# Antibody variants against a bacterial lipocalin-like domain-containing protein

Target, a bacterial lipocalin-like domain-containing protein: MKLVILVCLLLYSCAKKENTIINPLHGSWLMKEIHYIYPDSTYSQPQAFTGRFLFTKNHYSIMYNPWTNERIPFQILSKPSDAEILASFKTIVFNSGSYLQSDSTITSTADIAKVPGFEGGKQFYRYKITGDQLDITMFDETYPDGKKPDWYGKLNVRFVLQREELLAEGN

Starting antibody Fv, numbered sequentially along each chain: VH: QVQLVQSGAEVKKPGSSVKVSCKASGGSSGTVIISWVRQAPGQGLEWMGRISPDTGTANYAQKFQGRVTITADKSTSTAYMELSSLRSEDTAVYYCAREEFDPFYLVPMMAYWGQGTLVTVSS VL: DIQMTQSPSSVSASVGDRVTITCRASQGIASELAWYQQTPGKAPKLLIYAASVLQSGVPSRFSGSGSGTDFTLTISSLQPEDFATYYCQQTLSSEITFGPGTKVDIK

Computed backbone of the complex, before any changes:
């Protein structure tokens, strides 16, 4: 009876691992910190205002306020001035598309981007997940035409995010 | 509104040291890089160094390496620049500048400047 | 380090004139260049960064262009408050360097 119970627990553990192919990257991640890293200086926002990274099986969406300040609301939300529209363009980073993942890297390909002309562009990340924390760093980018941005080779952008539990309301 | 307020003018003898303060107020809650730039009478701008208060890491221009020390106190939002072994050619206006970072173009710039501190080195 | 030069060292101009100032880096700096204005007795003021991006609150008569090693600041129609010294600055290297300045004087 003890041996049979032990064997069942071992088999249950193996089957459970095999039946629960969980990718810890999948889900919703709230941005907590952003760091713009040059070789000899770092520009950091250790209490980021607004940002969310979403990963499904095959697709991603990245949206965040890259600035150290809150976004300035339009005076009338449905009727912004041209000046308000122009100023607001820079206050959200957004792109979404497909991604390829290894144990430590992600390569995204944008299908939709806030910046016109970036569709088809790629961003390259190193990442590490520790419990409910995602540490992810963009170290390379390629425009759709194969060219690199001016910052290539000089800048890394590191994000620290916290897992968001959509239905994690427990007792 | 961002403001940088520096300590007052100083008169120093050759061989001594000077320590200039720069108190920041207003602006965002993010980590702020402070640079120090000097300008001798009738001359151009000369970068001395910078500090990242978040890491405490300072970088110095090669010309000032060994004579300049830049520090910061995060609790008071104040940066300090100390220049030692003063000579008459160190007579200048010393500025602090807050570096900001444009995360759309991914570049830094010296967006806000203190009023300047005149340091006169004379015997 | 990256050496910056400017030309001309000074220019005499009248209100309404178009003024062009050039800046050259000793090596490629992509678009990592800023322009500053300094009136006598005052701290420098940021005008342009990333070679061509106007700082908030800077009049549209100021413009910047260039990439790599050669850069230009243009004032399309000089105003009385624009008589000042203008400095370029590279932001690429950890050892920041400024150009020597270009003084714009009233003619």
């Amino acid at each position: 009876m003890k041996l049979v119970i032990l064997v069942c627990l071992l088999l249950y553990s193996c089957a459970k691992k095999e039946n629960t192919i969980i990718n810890p990257l999948h889900g919703s991640w709230l941005m907590k910190e952003i760091h713009y890293i040059y070789p000899d200086s770092t520009y950091s926002q250790p209490q980021a205002f607004t940002g969310r990274f979403l990963f499904t099986k095959n697709h991603y969406s990245i949206m965040y306020n890259p600035w150290t300040n809150e976004r300035i609301p339009f005076q009338i939300l449905s009727k912004p001035s041209d000046a308000e529209i122009l100023a607001s363009f820079k206050t959200i980073v957004f792109n979404s598309g497909s991604y390829l993942q290894s144990d430590s890297t992600i390569t995204s390909t944008a299908d939709i981007a806030k910046v016109p002309g970036f569709e088809g562009g790629k961003q390259f990340y190193r990442y590490k997940i520790t419990g409910d924390q995602l540490d992810i760093t963009m170290f390379d980018e390629t425009y759709p035409d194969g060219k690199k941005p001016d910052w290539y080779g000089k800048l890394n952008v590191r994000f620290v995010l916290q897992r968001e539990e959509l239905l994690a309301e427990g007792n | 509104q961002v403001q940088l307020v520096q300590s007052g003018a100083e008169v120093k003898k050759p061989g001594s040291s000077v320590k200039v303060s720069c108190k920041a107020s207003g602006g965002s809650s993010g980590t702020v890089i402070i640079s120090w730039v000097r300008q001798a009478p009738g001359q151009g701008l000369e970068w001395m160094g910078r500090i990242s208060p978040d890491t405490g890491t300072a970088n110095y221009a090669q010309k000032f390496q060994g004579r300049v020390t830049i520090t910061a106190d995060k609790s008071t939002s104040t940066a300090y620049m100390e220049l030692s072994s003063l000579r008459s050619e160190d007579t200048a206006v010393y500025y602090c500048a807050r570096e900001e970072f444009d995360p759309f173009y991914l570049v830094p710039m010296m967006a806000y400047w203190g009023q300047g501190t005149l340091v006169t080195v004379s015997s | 380090d990256i050496q910056m030069t400017q030309s001309p060292s000074s220019v005499s101009a009248s209100v309404g004139d178009r003024v062009t100032i050039t800046c050259r880096a000793s090596q490629g700096i992509a678009s990592e260049l800023a322009w500053y204005q300094q009136t006598p007795g005052k701290a420098p003021k940021l005008l342009i960064y990333a070679a061509s991006v106007l700082q908030s609150g800077v009049p549209s008569r100021f413009s910047g262009s260039g990439s790599g090693t050669d850069f230009t600041l243009t004032i399309s129609s000089l105003q009385p408050e624009d008589f000042a010294t203008y400095y370029c600055q590279q932001t690429l290297s950890s050892e920041i360097t400024f150009g020597p300045g270009t003084k714009v004087d009233i003619k």

All structures and effects on binding described here were computed by a prediction model, not measured in a laboratory.

Step 1. Light-chain Leu92, which lay against target Lys154, was mutated to Tyr. Predicted binding was stronger, and this variant became the working design. Tyr92 kept the same partner, and its ring may have offered a broader surface to the lysine's hydrocarbon stem.

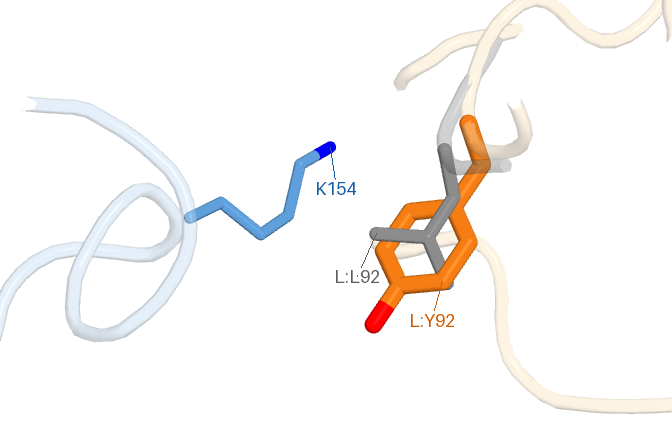
Light-chain Leu92 to Tyr beside target Lys154, with the old side chain gray, the new one orange and the target blue. Only one of the repeated predictions is pictured each time, with dashes for its possible hydrogen bonds; the description keeps to bonds found in a majority of the models.

Step 2. Heavy-chain Leu106 to Gly removed a side chain that touched target Tyr36, Trp151 and Leu155, at a position whose backbone hydrogen-bonded to target Tyr38. The variant came out behind in the prediction and was dropped. Gly106 only grazed the target, and new contacts elsewhere apparently could not replace the lost hydrophobic packing.

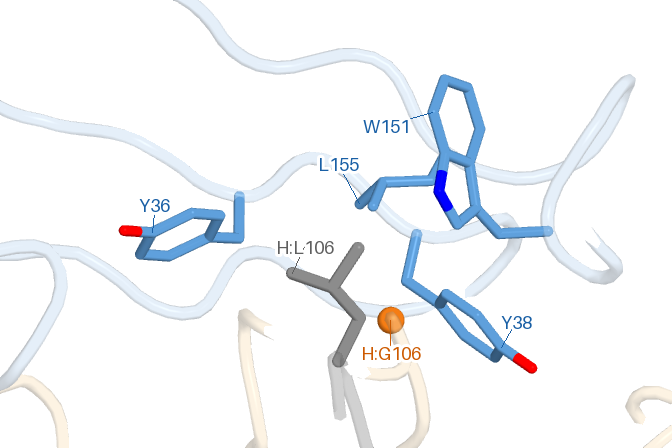
Heavy-chain Leu106 to Gly with target Tyr36, Tyr38, Trp151 and Leu155.

Step 3. Heavy-chain Leu106 to Met, in the same hydrophobic patch, was paired with light-chain Ser31 to Tyr, where the serine had scarcely reached target Asp150. Predicted affinity increased, and both mutations entered the working design. Met106 kept the three hydrophobic partners without the backbone hydrogen bond, while Tyr31 rested against Asp150. That added surface may have helped, but the two effects were not separated.

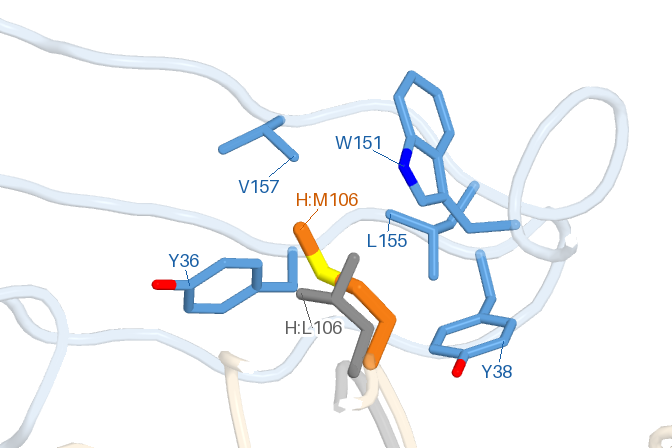
Heavy-chain Leu106 to Met with target Tyr36, Trp151 and Leu155.

Step 4. Four heavy-chain mutations were combined: Ile33 to Met, Asn59 to Arg, Phe101 to Trp and Phe104 to Asp. On the target, Ile33 had touched Tyr43, Asn59 had grazed Asp40, Phe101 had met Tyr36, Tyr38 and Tyr43, and Phe104 had covered Phe89 and Lys90. Predicted binding was much weaker, and the set was discarded. Arg59 and Asp104 formed salt bridges with Asp40 and Lys90, respectively, but the Phe89 contact and two hydrogen bonds elsewhere disappeared. Those losses, or the bulk of Trp101, may have outweighed the new charge pairs.

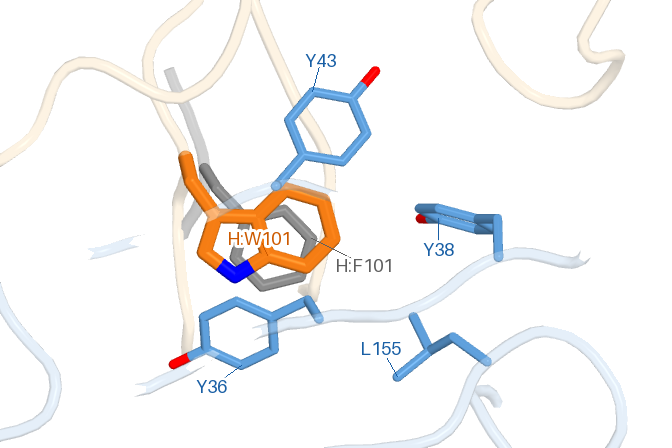
Heavy-chain Phe101 to Trp with target Tyr36, Tyr38, Tyr43 and Leu155.

Step 5. Heavy-chain Phe101 to Leu and Phe104 to Leu replaced the rings facing the three target tyrosines and target Phe89 and Lys90, respectively. The pair was far inferior by the score and was not kept. The model could not place the antibody reliably, so a need for aromatic surface here was only an inference.

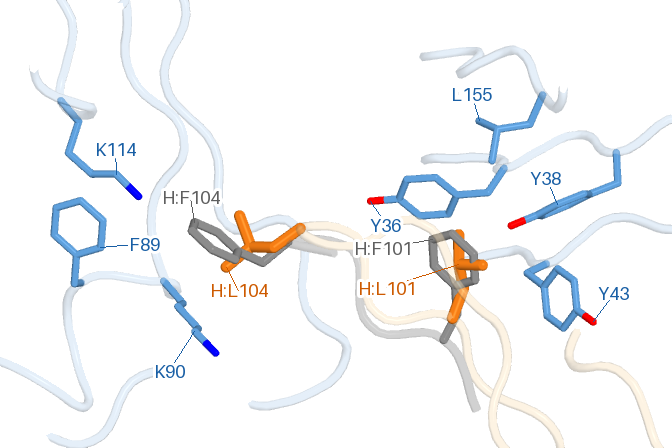
Heavy-chain Phe101 to Leu and Phe104 to Leu with target Tyr36, Tyr38, Tyr43, Phe89 and Lys90.

Step 6. Heavy-chain Phe101 to Met, at the tyrosine cluster, accompanied light-chain Glu32 to Ile, at a salt bridge with target Lys154. Predicted affinity decreased sharply, and neither was retained. Met101 still reached all three tyrosines, whereas Ile32 had no stable partner. The missing ring, the missing salt bridge or both could have been responsible.

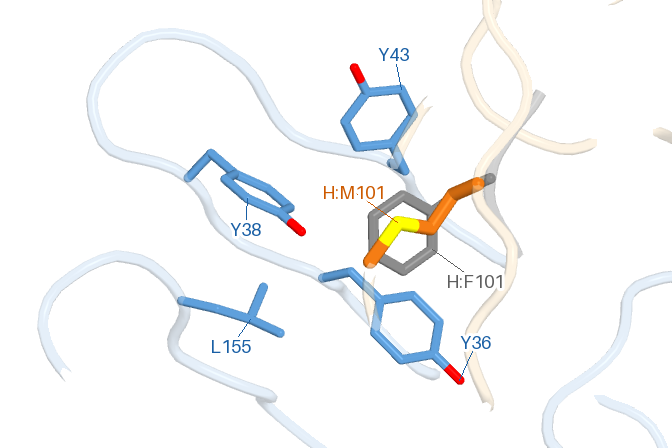
Heavy-chain Phe101 to Met with target Tyr36, Tyr38 and Tyr43.

Step 7. Heavy-chain Thr31, which touched target Ser44 and shared a backbone-to-backbone hydrogen bond with it, was mutated to Ser. Predicted binding was essentially unchanged, and the working design kept Thr. Ser31 preserved both interactions, suggesting that the threonine methyl group contributed little.

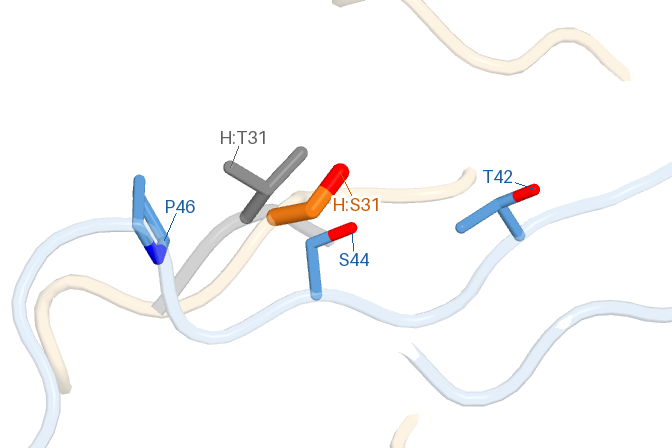
Heavy-chain Thr31 to Ser with target Thr42, Ser44 and Pro46.

Step 8. Heavy-chain Pro108 to Tyr was combined with light-chain Ser94 to Thr. The proline had rested on target Tyr43, and the serine had hydrogen-bonded to target Asp40. The combination was predicted to be very harmful and was dropped. No dependable binding geometry emerged, although a large ring replacing a rigid proline could have disturbed the heavy-chain CDR3 loop.

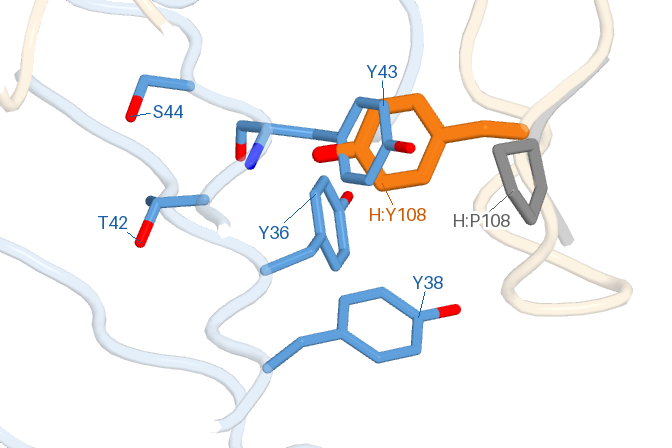
Heavy-chain Pro108 to Tyr, overlaid on the earlier design's pose, with target Tyr38 and Tyr43.

Step 9. Heavy-chain Glu100 to Thr and Asp102 to Gly were made with light-chain Tyr31 to Phe and Tyr92 to Arg. Glu100 had skimmed target Tyr43, and Asp102 had touched target Trp67 and formed a salt bridge with target Lys90. Tyr31 had contacted target Asp150, while Tyr92 had met target Lys154 through packing and a backbone hydrogen bond. The variant came out far behind in the prediction and was rejected. Its placement was too uncertain for contacts to explain the result.

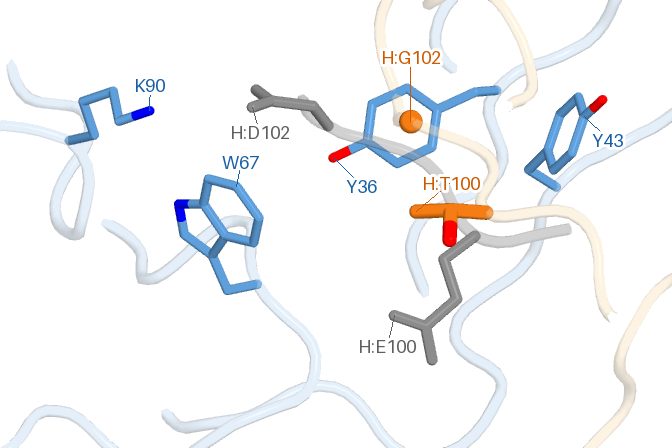
Heavy-chain Asp102 to Gly and Glu100 to Thr, overlaid on the earlier design's pose, with target Tyr43, Trp67 and Lys90.

Step 10. Heavy-chain Pro103, seated against target Tyr36, Pro66 and Trp67, was mutated to Trp. Predicted binding was much weaker, so the proline stayed. Trp103 touched the same residues, but the backbone hydrogen bond between heavy-chain Thr31 and target Ser44 was lost, suggesting that the larger side chain shifted the fit.

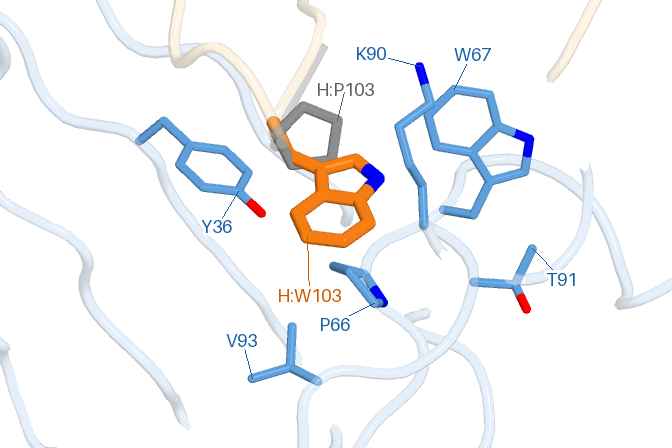
Heavy-chain Pro103 to Trp with target Tyr36, Pro66 and Trp67.

Step 11. Heavy-chain Thr57 to His, Asn59 to Tyr and Asp102 to Gln were combined with light-chain Ser94 to Asn. Thr57 and Asn59 had brushed target Asp40, Ser94 had hydrogen-bonded to it, and Asp102 had engaged target Trp67 and Lys90. A large decrease in predicted affinity ruled the set out. Tyr59 and Asn94 leaned on Asp40 without hydrogen bonds, Gln102 held no lasting contact, and heavy-chain Ser28 left target Thr68. The lost polar interactions were a plausible cause.

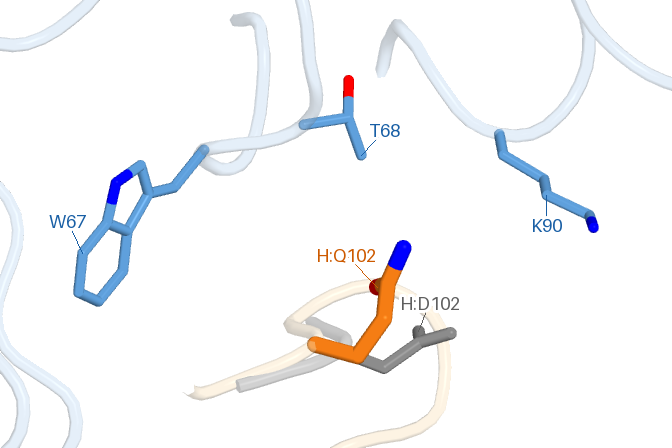
Heavy-chain Asp102 to Gln with target Trp67, Thr68 and Lys90.

Step 12. Heavy-chain Ser28 to Asp, Phe104 to Leu and Pro108 to Arg were joined by light-chain Ser94 to Gly. Their target partners had been, in order, Thr68, the Phe89 and Lys90 pair, Tyr43 and Asp40. The variant was inferior by the score and was set aside. Asp28 kept Thr68, and Arg108 added a salt bridge with target Asp40 and a hydrogen bond to target Ser41. However, Leu104 missed Phe89, Gly94 lacked the serine's hydrogen bond, and heavy-chain Asp102 lost its salt bridge, which together may have cost more.

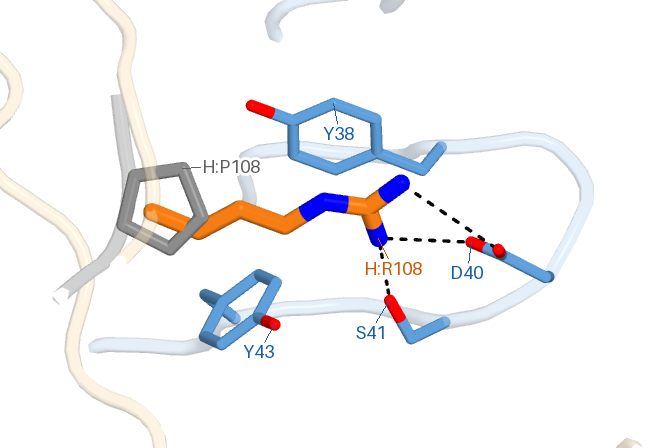
Heavy-chain Pro108 to Arg with target Tyr38, Asp40, Ser41 and Tyr43.

Step 13. Heavy-chain Thr31 to Ser and light-chain Glu32 to Tyr were combined with two reversals of step 3, heavy-chain Met106 to Leu and light-chain Tyr31 to Ser. On the target, the outgoing residues had contacted Ser44, Lys154, the hydrophobic patch around Trp151, and Asp150, respectively. The variant came out ahead in the prediction and became the working design. Tyr32 exchanged the salt bridge for packing against target Tyr38, Asp150 and Lys154 and a hydrogen bond to Tyr38. Leu106 regained its backbone bond, while new hydrogen bonds joined light-chain Ser31 to target Asp150, heavy-chain Ser31 to the target Thr42 backbone, and heavy-chain Arg50 to target Ser41 and Tyr43. This wider network probably also offset the loss of the heavy-chain Asp102 salt bridge.

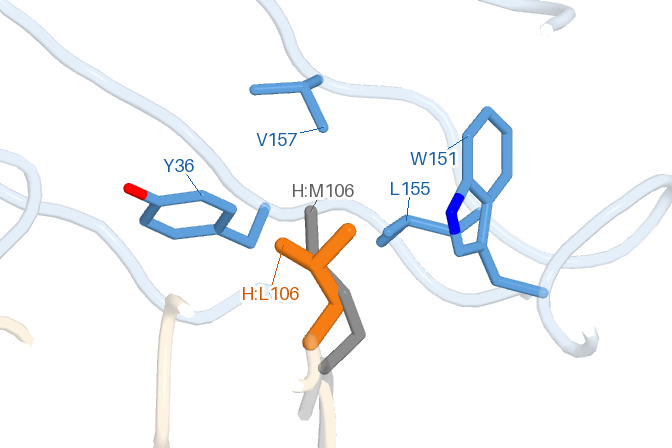
Heavy-chain Met106 to Leu with target Tyr36, Trp151, Leu155 and Val157.

Step 14. Heavy-chain Ser29 to Thr and Asp102 to Ile altered residues that had, respectively, grazed target Thr68 and lain against target Trp67. The pair was predicted to be very harmful and was not adopted. No trustworthy pose was available to explain this, though a branched hydrophobic residue at 102 might have distorted the loop.

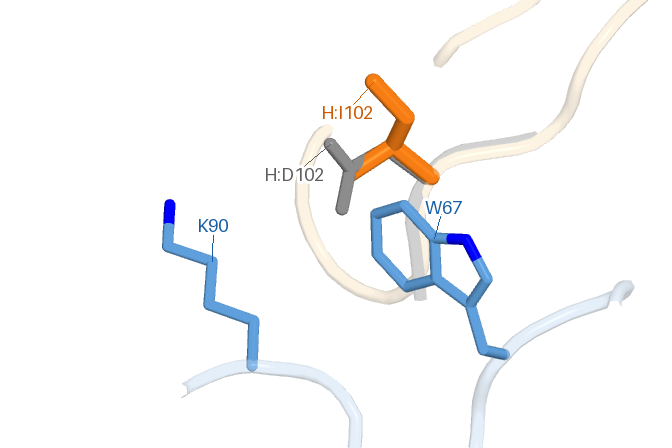
Heavy-chain Asp102 to Ile with target Trp67 and Lys90.

Step 15. The heavy-chain mutations were Ser29 to Gly, Ser31 to Thr, Ile33 to Leu and Phe104 to Leu. On the target, Ser29 had brushed Thr68, Ser31 had engaged Thr42 through Ser44, Ile33 had touched Tyr43, and Phe104 had covered Phe89 and Lys90. Predicted binding was weaker, and the working design stood. Leu33 additionally reached target Ser41, but Thr31 retained only Ser44, heavy-chain Arg50 lost its bond to Tyr43, and Leu104 again missed Phe89. That recurring loss probably contributed.

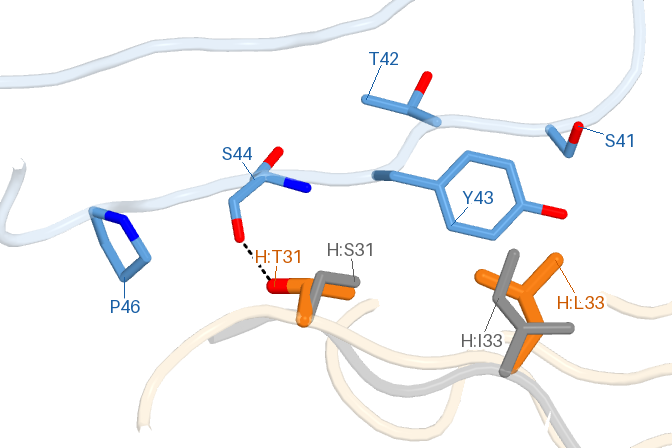
Heavy-chain Ser31 to Thr and Ile33 to Leu with target Ser41, Thr42, Tyr43 and Ser44.

Step 16. Heavy-chain Ser31 to Thr was made alone, at the contact with target Thr42, Tyr43 and Ser44. It was predicted to be harmless but no improvement, so Ser remained. Thr31 gave up Thr42 but kept the backbone pairing with Ser44, which apparently suited either side chain. Because this variant differed from the step 1 design only by light-chain Glu32 to Tyr, that mutation most likely carried the gain in step 13.

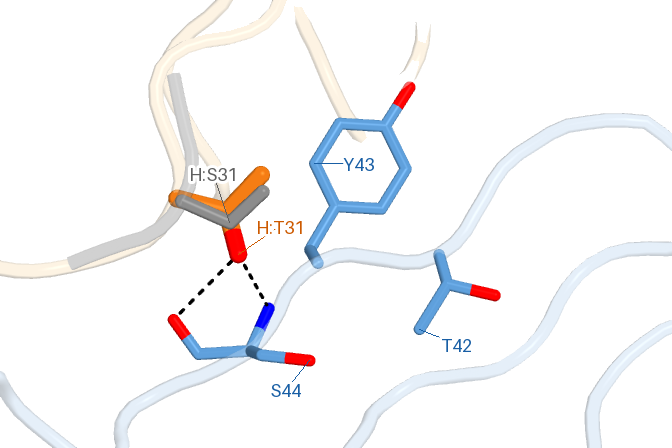
Heavy-chain Ser31 to Thr with target Thr42, Tyr43 and Ser44.

The best design came from step 13 and carried heavy-chain Thr31 to Ser, light-chain Glu32 to Tyr and light-chain Leu92 to Tyr. Its predicted binding was far stronger than that of the start, with a confidently modelled interface.

Final sequence: VH: QVQLVQSGAEVKKPGSSVKVSCKASGGSSGSVIISWVRQAPGQGLEWMGRISPDTGTANYAQKFQGRVTITADKSTSTAYMELSSLRSEDTAVYYCAREEFDPFYLVPMMAYWGQGTLVTVSS VL: DIQMTQSPSSVSASVGDRVTITCRASQGIASYLAWYQQTPGKAPKLLIYAASVLQSGVPSRFSGSGSGTDFTLTISSLQPEDFATYYCQQTYSSEITFGPGTKVDIK

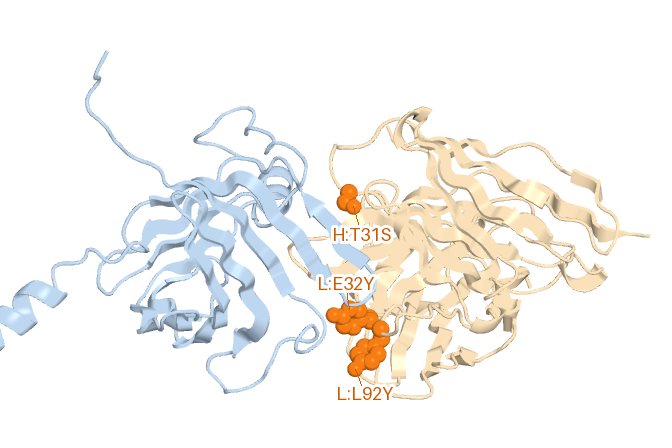
The final complex, with the target pale blue, the antibody pale orange and side chains that differ from the start as orange spheres.

Overall, the predictions favored an aromatic and hydrophobic core in heavy-chain CDR3: Phe101 against target Tyr36, Tyr38 and Tyr43, compact Pro103 against target Pro66 and Trp67, Phe104 reaching target Phe89, and Leu or Met at 106 against target Trp151 and Leu155. Beside it, they favored light-chain tyrosines at 32 and 92 around target Lys154, while heavy-chain position 31 accepted Ser or Thr opposite target Ser44.

The clearest choices to avoid were heavy-chain Trp103 and Gly106, each predicted to be harmful alone. Every variant altering heavy-chain Phe101, Asp102, Phe104 or Pro108 also fell behind, although always with other mutations present. In those combinations, new salt bridges to target Asp40 or Lys90 did not rescue predicted binding.